# A nanobody interface on a Geminicoccus monooxygenase

The target was a monooxygenase from Geminicoccus, possibly a single domain of the enzyme. The site comprised two helical segments and their adjoining loops.

Target sequence: MNHMILVFDFPFDGPWGDEMAAASQGLAEDISTEQGLVWKIWTENRLTKRIGGVHLFNDRDAALRFRDKHLARLKSLGLKDIFAQVYEVNEPLSQITRAPI

Starting nanobody (VHH) sequence: DVQLVESGGGLVQPGGSLRLSCAASGDTRRVLLYGWYRQAPGKQRELVATILFGGIKDYADSVKGRFTISRDNAKNTVYLQMNSLRPEDTAVYYCNAKAVHPGGGDKDYWGQGTLVTVSS

The two are predicted to dock like this:
Amino acid sequence: MNHMILVFDFPFDGPWGDEMAAASQGLAEDISTEQGLVWKIWTENRLTKRIGGVHLFNDRDAALRFRDKHLARLKSLGLKDIFAQVYEVNEPLSQITRAPI
Amino acid sequence: DVQLVESGGGLVQPGGSLRLSCAASGDTRRVLLYGWYRQAPGKQRELVATILFGGIKDYADSVKGRFTISRDNAKNTVYLQMNSLRPEDTAVYYCNAKAVHPGGGDKDYWGQGTLVTVSS
């Protein structure tokens, strides 16, 4: 039982929605090959100008490795104030609320 | 791989305008950031402008308000509109692309450069 959630969240001034999806398709394809990644939900909040993602990993080391790689990538792209945290999953509670784990 | 070809450089008087183009080809879907850099004779290459995810623009202080970066997705072309040009803008201008790569190594790609000369 090694399910981990990785959350990224940071300030972002667009693009959003379909325009962002078009600009990020190659990045999404690269991330889809990440070892240990079960799924990622890409998140946007246009009102507060924040973007990020919620990732489910099946391995702690994989989650930590991707966190470090992706954080370094985002910093090299000039993005700042990046929240990047790994959490353990409370499996019994998450199952009650029907988490896709 | 990504290939970048700059064009649009030339001789222009102070106060004039030029538009540089950077045509991108190859695996451009993996490019996250395009940039314009410049290198004047005897100086280090410096960042001029970037466009991130096709939308977030950033500029060096020395060109802010005078230069505009933009991207035409349909043509895979990045532009640098340069207005109110000054002699100190004289340089070779280079297009750069930062792309994700399979296997975890992100890469920079560079064009050959285009010369801009601003003189009376």

On the target, a loop carrying F12 to P15 led into a helical stretch from E19 to T33. The other helix contributed R73, S76 and L77, with L79 just beyond it. Both chains are numbered sequentially, without an antibody numbering scheme.

All structures and effects described here were predicted, and none rests on a binding measurement. Each step made two mutations in the binder and was compared with the running best, initially the starting design.

## The helical face and the neighboring loops

Step 1 made R30H and V31L in CDR1. Binder R30 had only grazed target G26, E29 and D30, and binder V31 had just reached target A23. The calculation strongly disfavored the pair, and it was dropped. The histidine rested on target G26 and the leucine remained peripheral, while the salt bridge from binder D106 to target R73 was among several contacts lost elsewhere. The harm may therefore have come from a shift in how the binder sat.

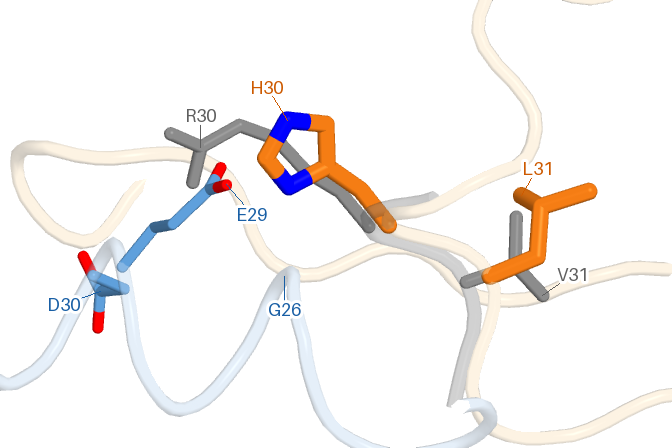
R30H and V31L near target G26, E29 and D30, with old side chains in gray, new ones in orange and target residues in blue. Each close-up shows one of several predicted models, with close polar atoms joined by dashes; the description keeps to bonds found in a majority of the models.

Step 2 combined I56R in CDR2 with V100T in CDR3. The isoleucine had lain against target F12 and G14, and the valine against target L27, D30 and R73. These mutations were predicted to be damaging and were not kept. The arginine turned to hydrogen-bond with the backbone of target G78, the threonine retained only target D30, and binder F53 left target F12 and P15. The new polar contact probably could not repay the lost nonpolar packing.

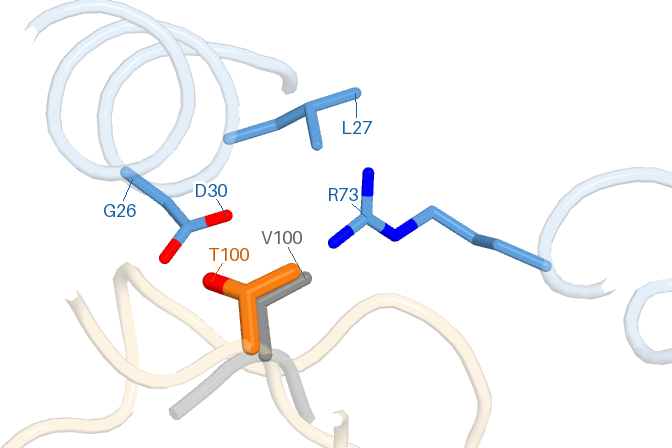
V100T beside target G26, L27, D30 and R73.

In step 3, L32F and L33E replaced two CDR1 leucines that touched target L77, the first also reaching target L27. The combination was predicted to be highly damaging, leaving the running best unchanged. No reliable binding arrangement emerged, so there were no contacts to interpret. Crowding by the ring or a charge beside a hydrophobic patch could have been responsible.

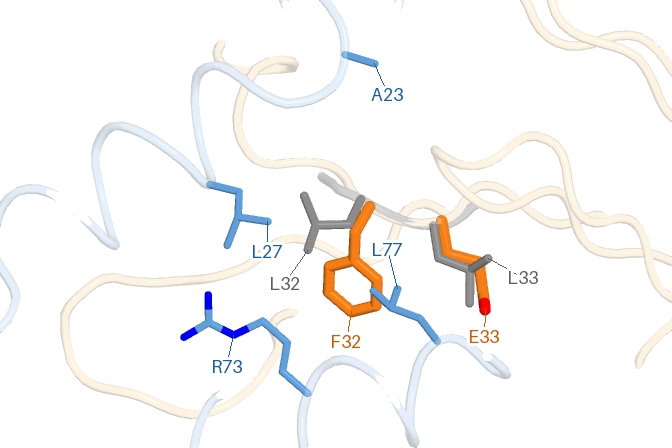
L32F and L33E with target A23, L27, R73 and L77.

Step 4 introduced F53L in CDR2 and V100L in CDR3. The phenylalanine had covered target F12, P15, M20 and A23, while the valine met target L27, D30 and R73. Strongly disfavored by the calculation, this pair was discarded. Binder L53 missed target P15, and although binder L100 added target G26, binder L32 lost target L27. Hydrophobic character alone was apparently insufficient without the matching shape.

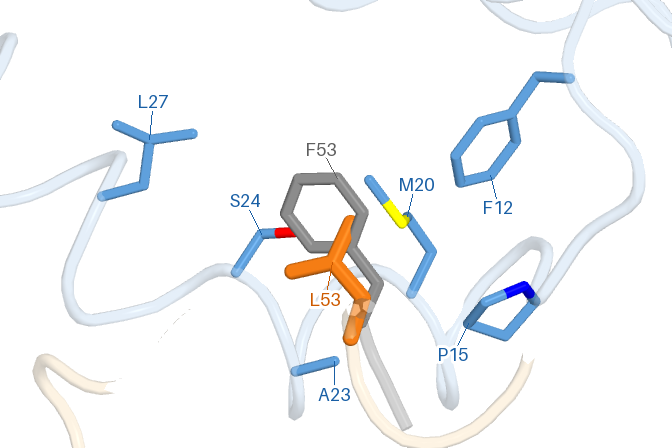
F53L among target F12, P15, M20, A23, S24 and L27.

Step 5 paired L32S in CDR1 with L52F in CDR2. Both leucines had contacted target L77, the former also touching target L27 and the latter target L79. The result was predicted to be severely damaging, and the starting design stood. The complex could not be modelled with confidence. Shrinking one side chain while enlarging the other may have spoiled the fit around target L77.

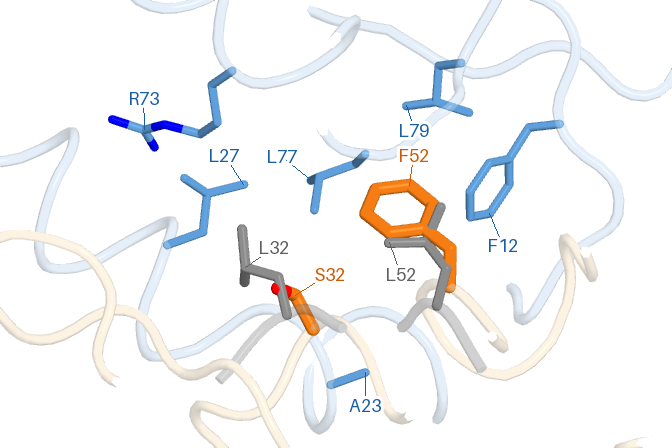
L52F and L32S with target F12, A23, L27, R73, L77 and L79.

## The target's F12 loop and the helix around G26

Step 6 made I56L in CDR2 and G104R in CDR3. Binder I56 had sat against target F12 and G14, whereas binder G104 had scarcely touched target K69. The calculation favored this design, which became the running best. The leucine packed against target F12 and D13, but the arginine found no lasting partner. Elsewhere, binder R30 gained a salt bridge to target E29 and binder P102 met target D30. The benefit may have reflected a small resettling of the loops, and could not be assigned to either mutation.

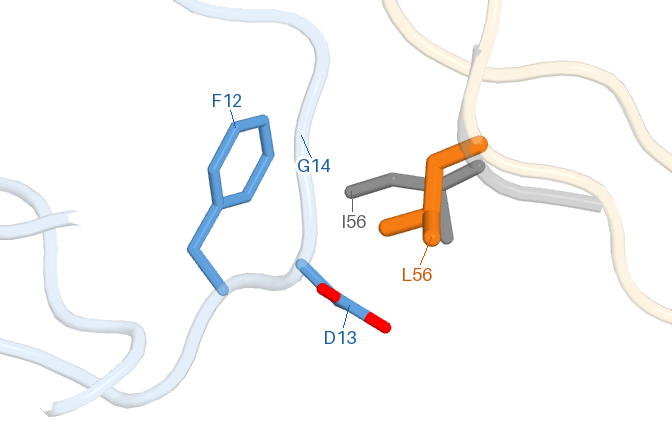
I56L next to target F12, D13 and G14.

Step 7 changed CDR1 with R29K and R30Y. Both arginines had formed salt bridges with target E29, and binder R30 had also hydrogen-bonded to the backbone of target G26. The pair was predicted to be tolerated, without gain, and was not adopted. The lysine made no stable contact, and the tyrosine lay on target G26. Binder P102 and G103 gained contacts along that helix, perhaps offsetting packing lost by binder L32 and L52. The salt bridges appeared dispensable.

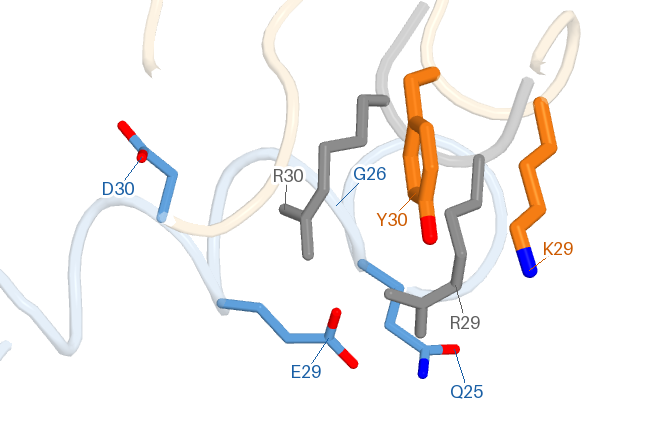
R30Y and R29K alongside target Q25, G26, E29 and D30.

Step 8 brought R29L and L52Y, replacing the arginine paired with target E29 and the leucine resting on target L77 and L79. The calculation heavily disfavored the variant, and it was set aside. It yielded no dependable model of the complex. Since step 7 had lost the same salt bridge at no net cost, the bulky tyrosine was the likelier cause.

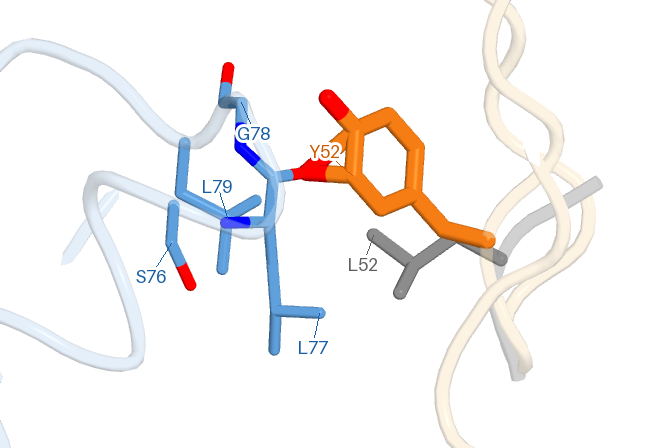
L52Y near target S76, L77, G78 and L79.

In step 9, R30Y was combined with G55K in CDR2. The arginine had engaged target G26 and E29, and the glycine had only brushed target P15. This pair was predicted to be advantageous and joined I56L and G104R in the running best. The tyrosine covered target G26, where the absence of a side chain plausibly left room for a flat ring. The lysine lay along target P15 and formed a salt bridge with target E19. Among other shifts, the backbone of binder G103 hydrogen-bonded to target D30, while binder F53 lost target L27. Broader coverage of the site's edges may explain the gain.

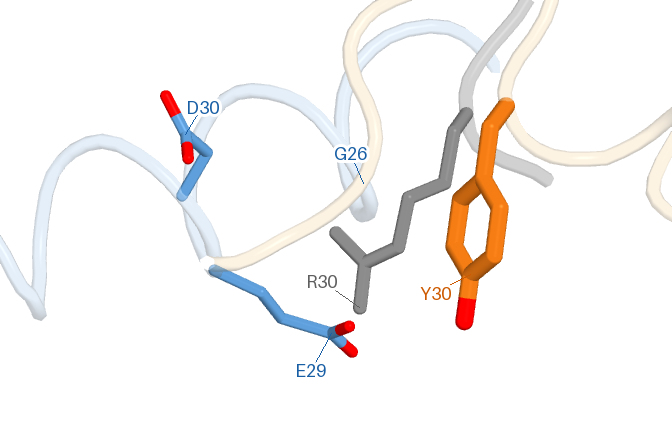
R30Y beside target G26, E29 and D30.

Step 10 made F53Y in CDR2 and K98Q in CDR3. The phenylalanine had contacted target F12, P15, M20 and A23, and the lysine target S76 and L77. The calculation neither favored nor disfavored them, so the running best stayed. The tyrosine kept the ring's contacts and added a hydrogen bond to target S24, while the glutamine hydrogen-bonded to target S76 but left target L77. Some packing was lost elsewhere, and the new bonds may have done little more than replace bonds to water.

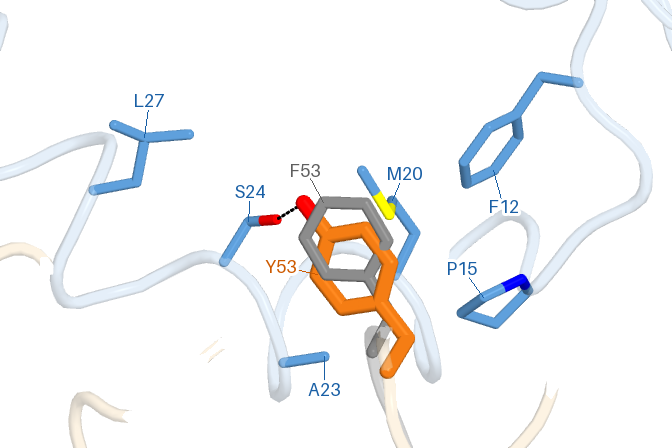
F53Y among target F12, P15, M20, A23, S24 and L27.

Step 11 introduced Y30H and K55A, where the tyrosine had covered target G26 and the lysine had engaged target P15 and E19. Together they were predicted to be tolerated, but brought no improvement and were not retained. The histidine hardly reached target G26, and the alanine kept target P15 without the salt bridge. This suggested that neither the tyrosine nor the charge pair was essential to the gain in step 9.

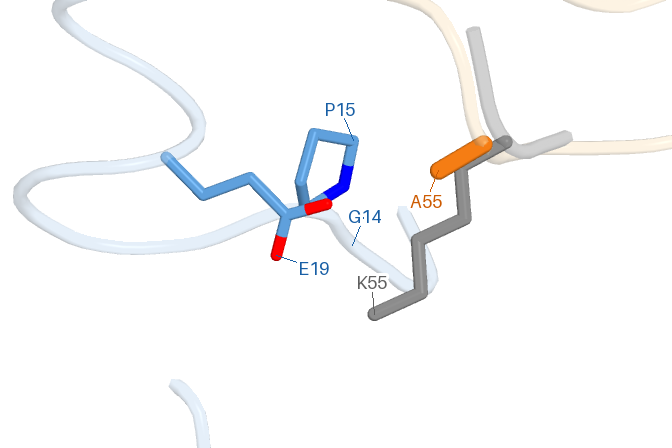
K55A with target G14, P15 and E19.

## The target's R73 to L79 segment and the surface facing CDR2

Step 12 joined L56S in CDR2 to D106Y in CDR3. The leucine had spanned target F12, D13 and G14. The aspartate had formed a salt bridge with target R73, close to the like charge of target D30. The pair was predicted to be very damaging and was rejected. The serine barely reached the target loop, and the tyrosine lay against target S76. Lost packing, the lost salt bridge or both probably outweighed any relief of repulsion.

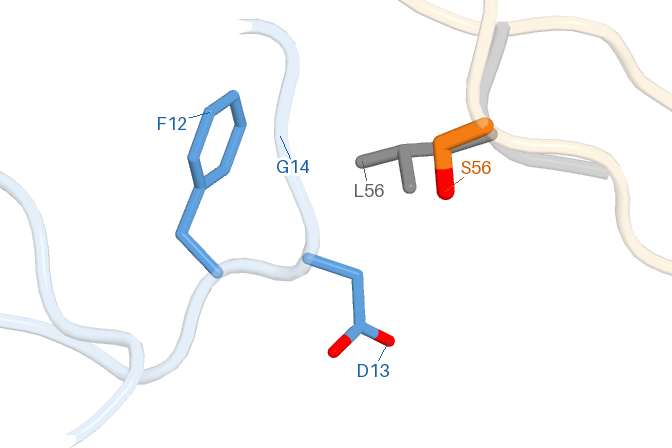
L56S next to target F12, D13 and G14.

Step 13 made L52F and R104K. Binder L52 had rested on target L77 and L79, while binder R104 only skimmed target D30. The calculation strongly disfavored the change, and it went no further. The phenylalanine kept the leucine's partners and added target F12, but binder L32 lost target L27 and binder K55 lost target P15. Because the new lysine preserved the charge and remained peripheral, the likelier explanation was that the ring displaced its neighbors.

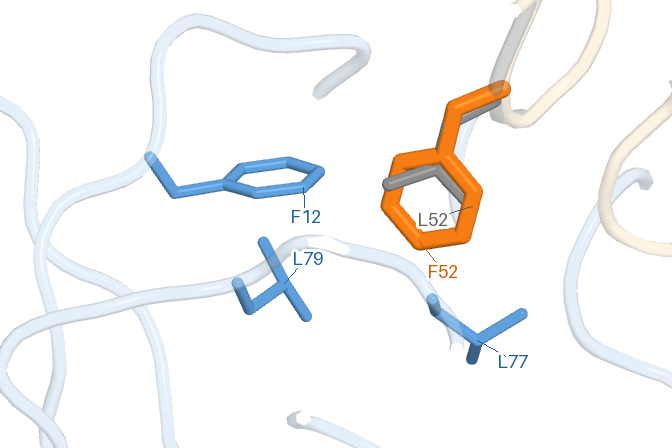
L52F against target F12, L77 and L79.

In step 14, L33G and F53Q replaced a leucine touching target L77 and the ring covering target F12, P15, M20 and A23. These mutations were predicted to be highly damaging and were discarded. The glycine had almost no contact with target L77. The glutamine hydrogen-bonded to target S24 but kept only target P15 of the ring's partners. A new salt bridge from binder D58 to target K80 apparently could not make up for the lost hydrophobic surface.

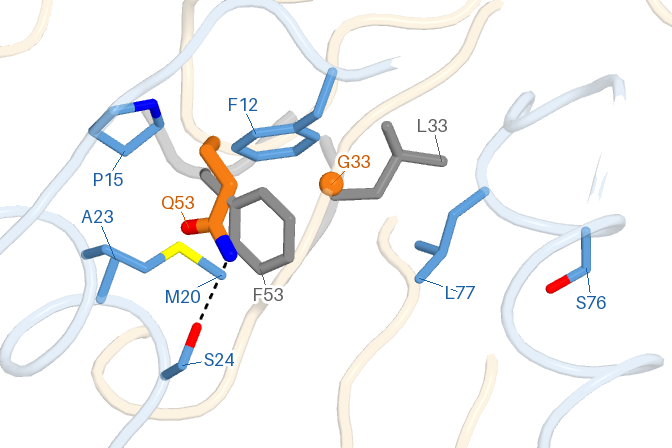
F53Q and L33G with target F12, P15, M20, A23, S24, S76 and L77.

Step 15 altered CDR3 with K98L and D108N. The lysine had leaned on target S76 and L77, and the aspartate had no consistent target partner. The calculation found the pair tolerated but no better, and the running best was unchanged. The leucine took over the same contacts, while the asparagine stayed unengaged. Binder K98 therefore seemed to contribute through its hydrocarbon chain more than its charge.

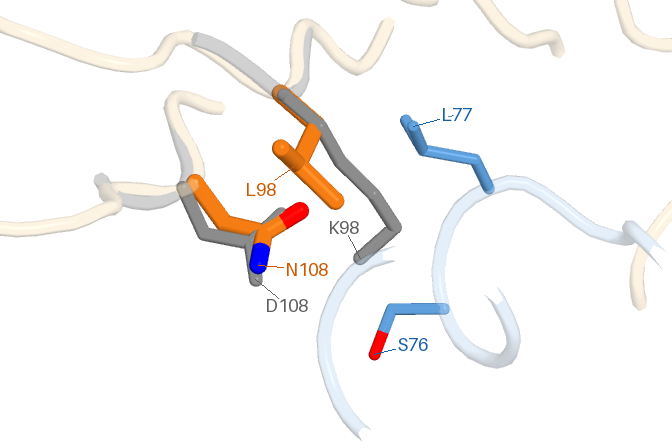
K98L and D108N with target S76 and L77.

Step 16 combined L32Y with D106E. The leucine had packed against target L27 and L77, and the aspartate had paired with target R73 near target D30. Sharply disfavored by the calculation, the design was dropped. The binder could not be placed reliably. As glutamate preserved the charge, crowding by the tyrosine was a plausible cause, although the longer acid could also have mattered.

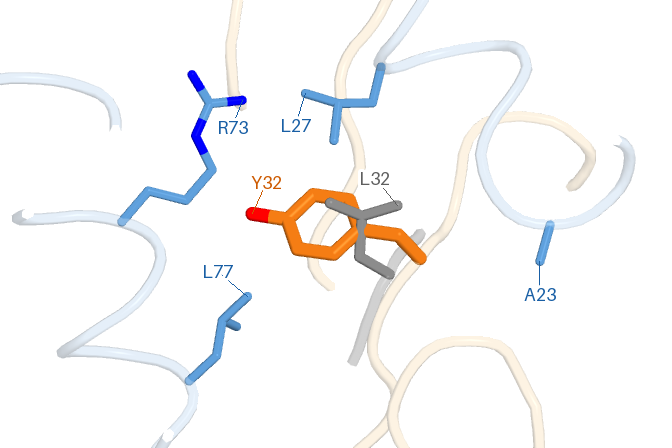
L32Y near target A23, L27, R73 and L77.

Step 17 made L52W and V100Y, at positions that had touched target L77 and L79, and target L27, D30 and R73, respectively. The pair was predicted to be severely damaging and was not carried forward. No trustworthy arrangement was obtained, so contacts could not explain the result. One or both rings may have been too large for the space beside the target's leucines.

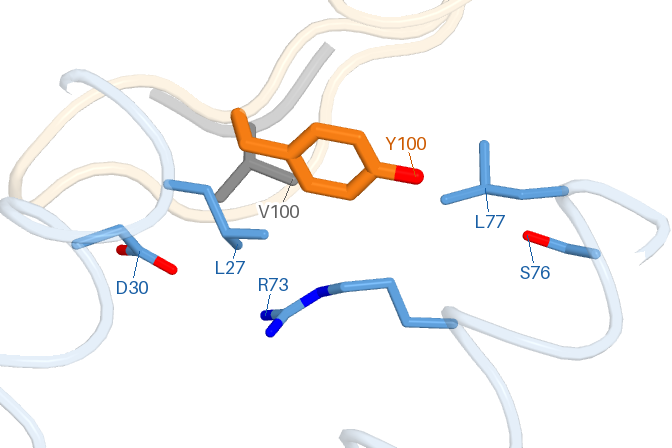
V100Y with target L27, D30, R73, S76 and L77.

## The interface as a whole

The best design overall came from step 9 and carried R30Y, G55K, I56L and G104R. The calculation favored it over the start and modelled its interface with confidence.

Final sequence: DVQLVESGGGLVQPGGSLRLSCAASGDTRYVLLYGWYRQAPGKQRELVATILFGKLKDYADSVKGRFTISRDNAKNTVYLQMNSLRPEDTAVYYCNAKAVHPGRGDKDYWGQGTLVTVSS

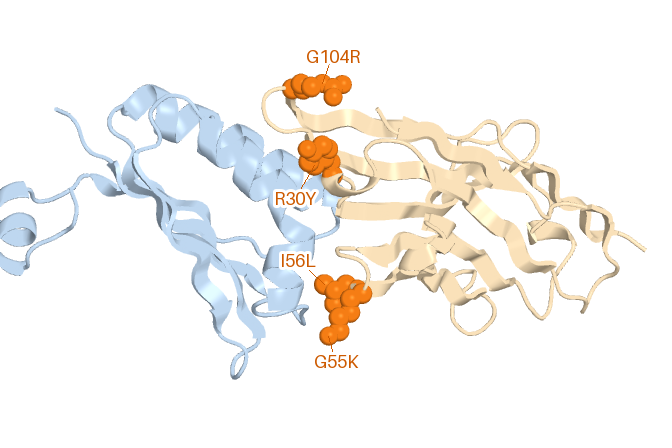
The whole final complex, with the target in pale blue, the binder in pale orange and side chains that differ from the start as orange spheres.

The predictions favored compact aliphatic side chains against target L27, L77 and L79, supplied by binder L32, L33, L52 and V100. They also favored an aromatic ring at binder position 53, either phenylalanine or tyrosine, over target F12, P15, M20 and A23. Both improved designs had binder L56 on the target's F12 loop and retained binder D106, the partner of target R73. Because mutations always came in pairs, these preferences for individual positions remained inferences.

The binder's periphery allowed more variety: tyrosine or histidine at 30, lysine or alanine at 55, and lysine or leucine at 98. The predictions argued against aromatic rings at binder positions 32 and 52, against replacing V100, and against small or polar substitutes for L32, L33 and L56 or loss of the ring at 53. Added hydrogen bonds and salt bridges did not rescue designs that gave up much of this hydrophobic fit.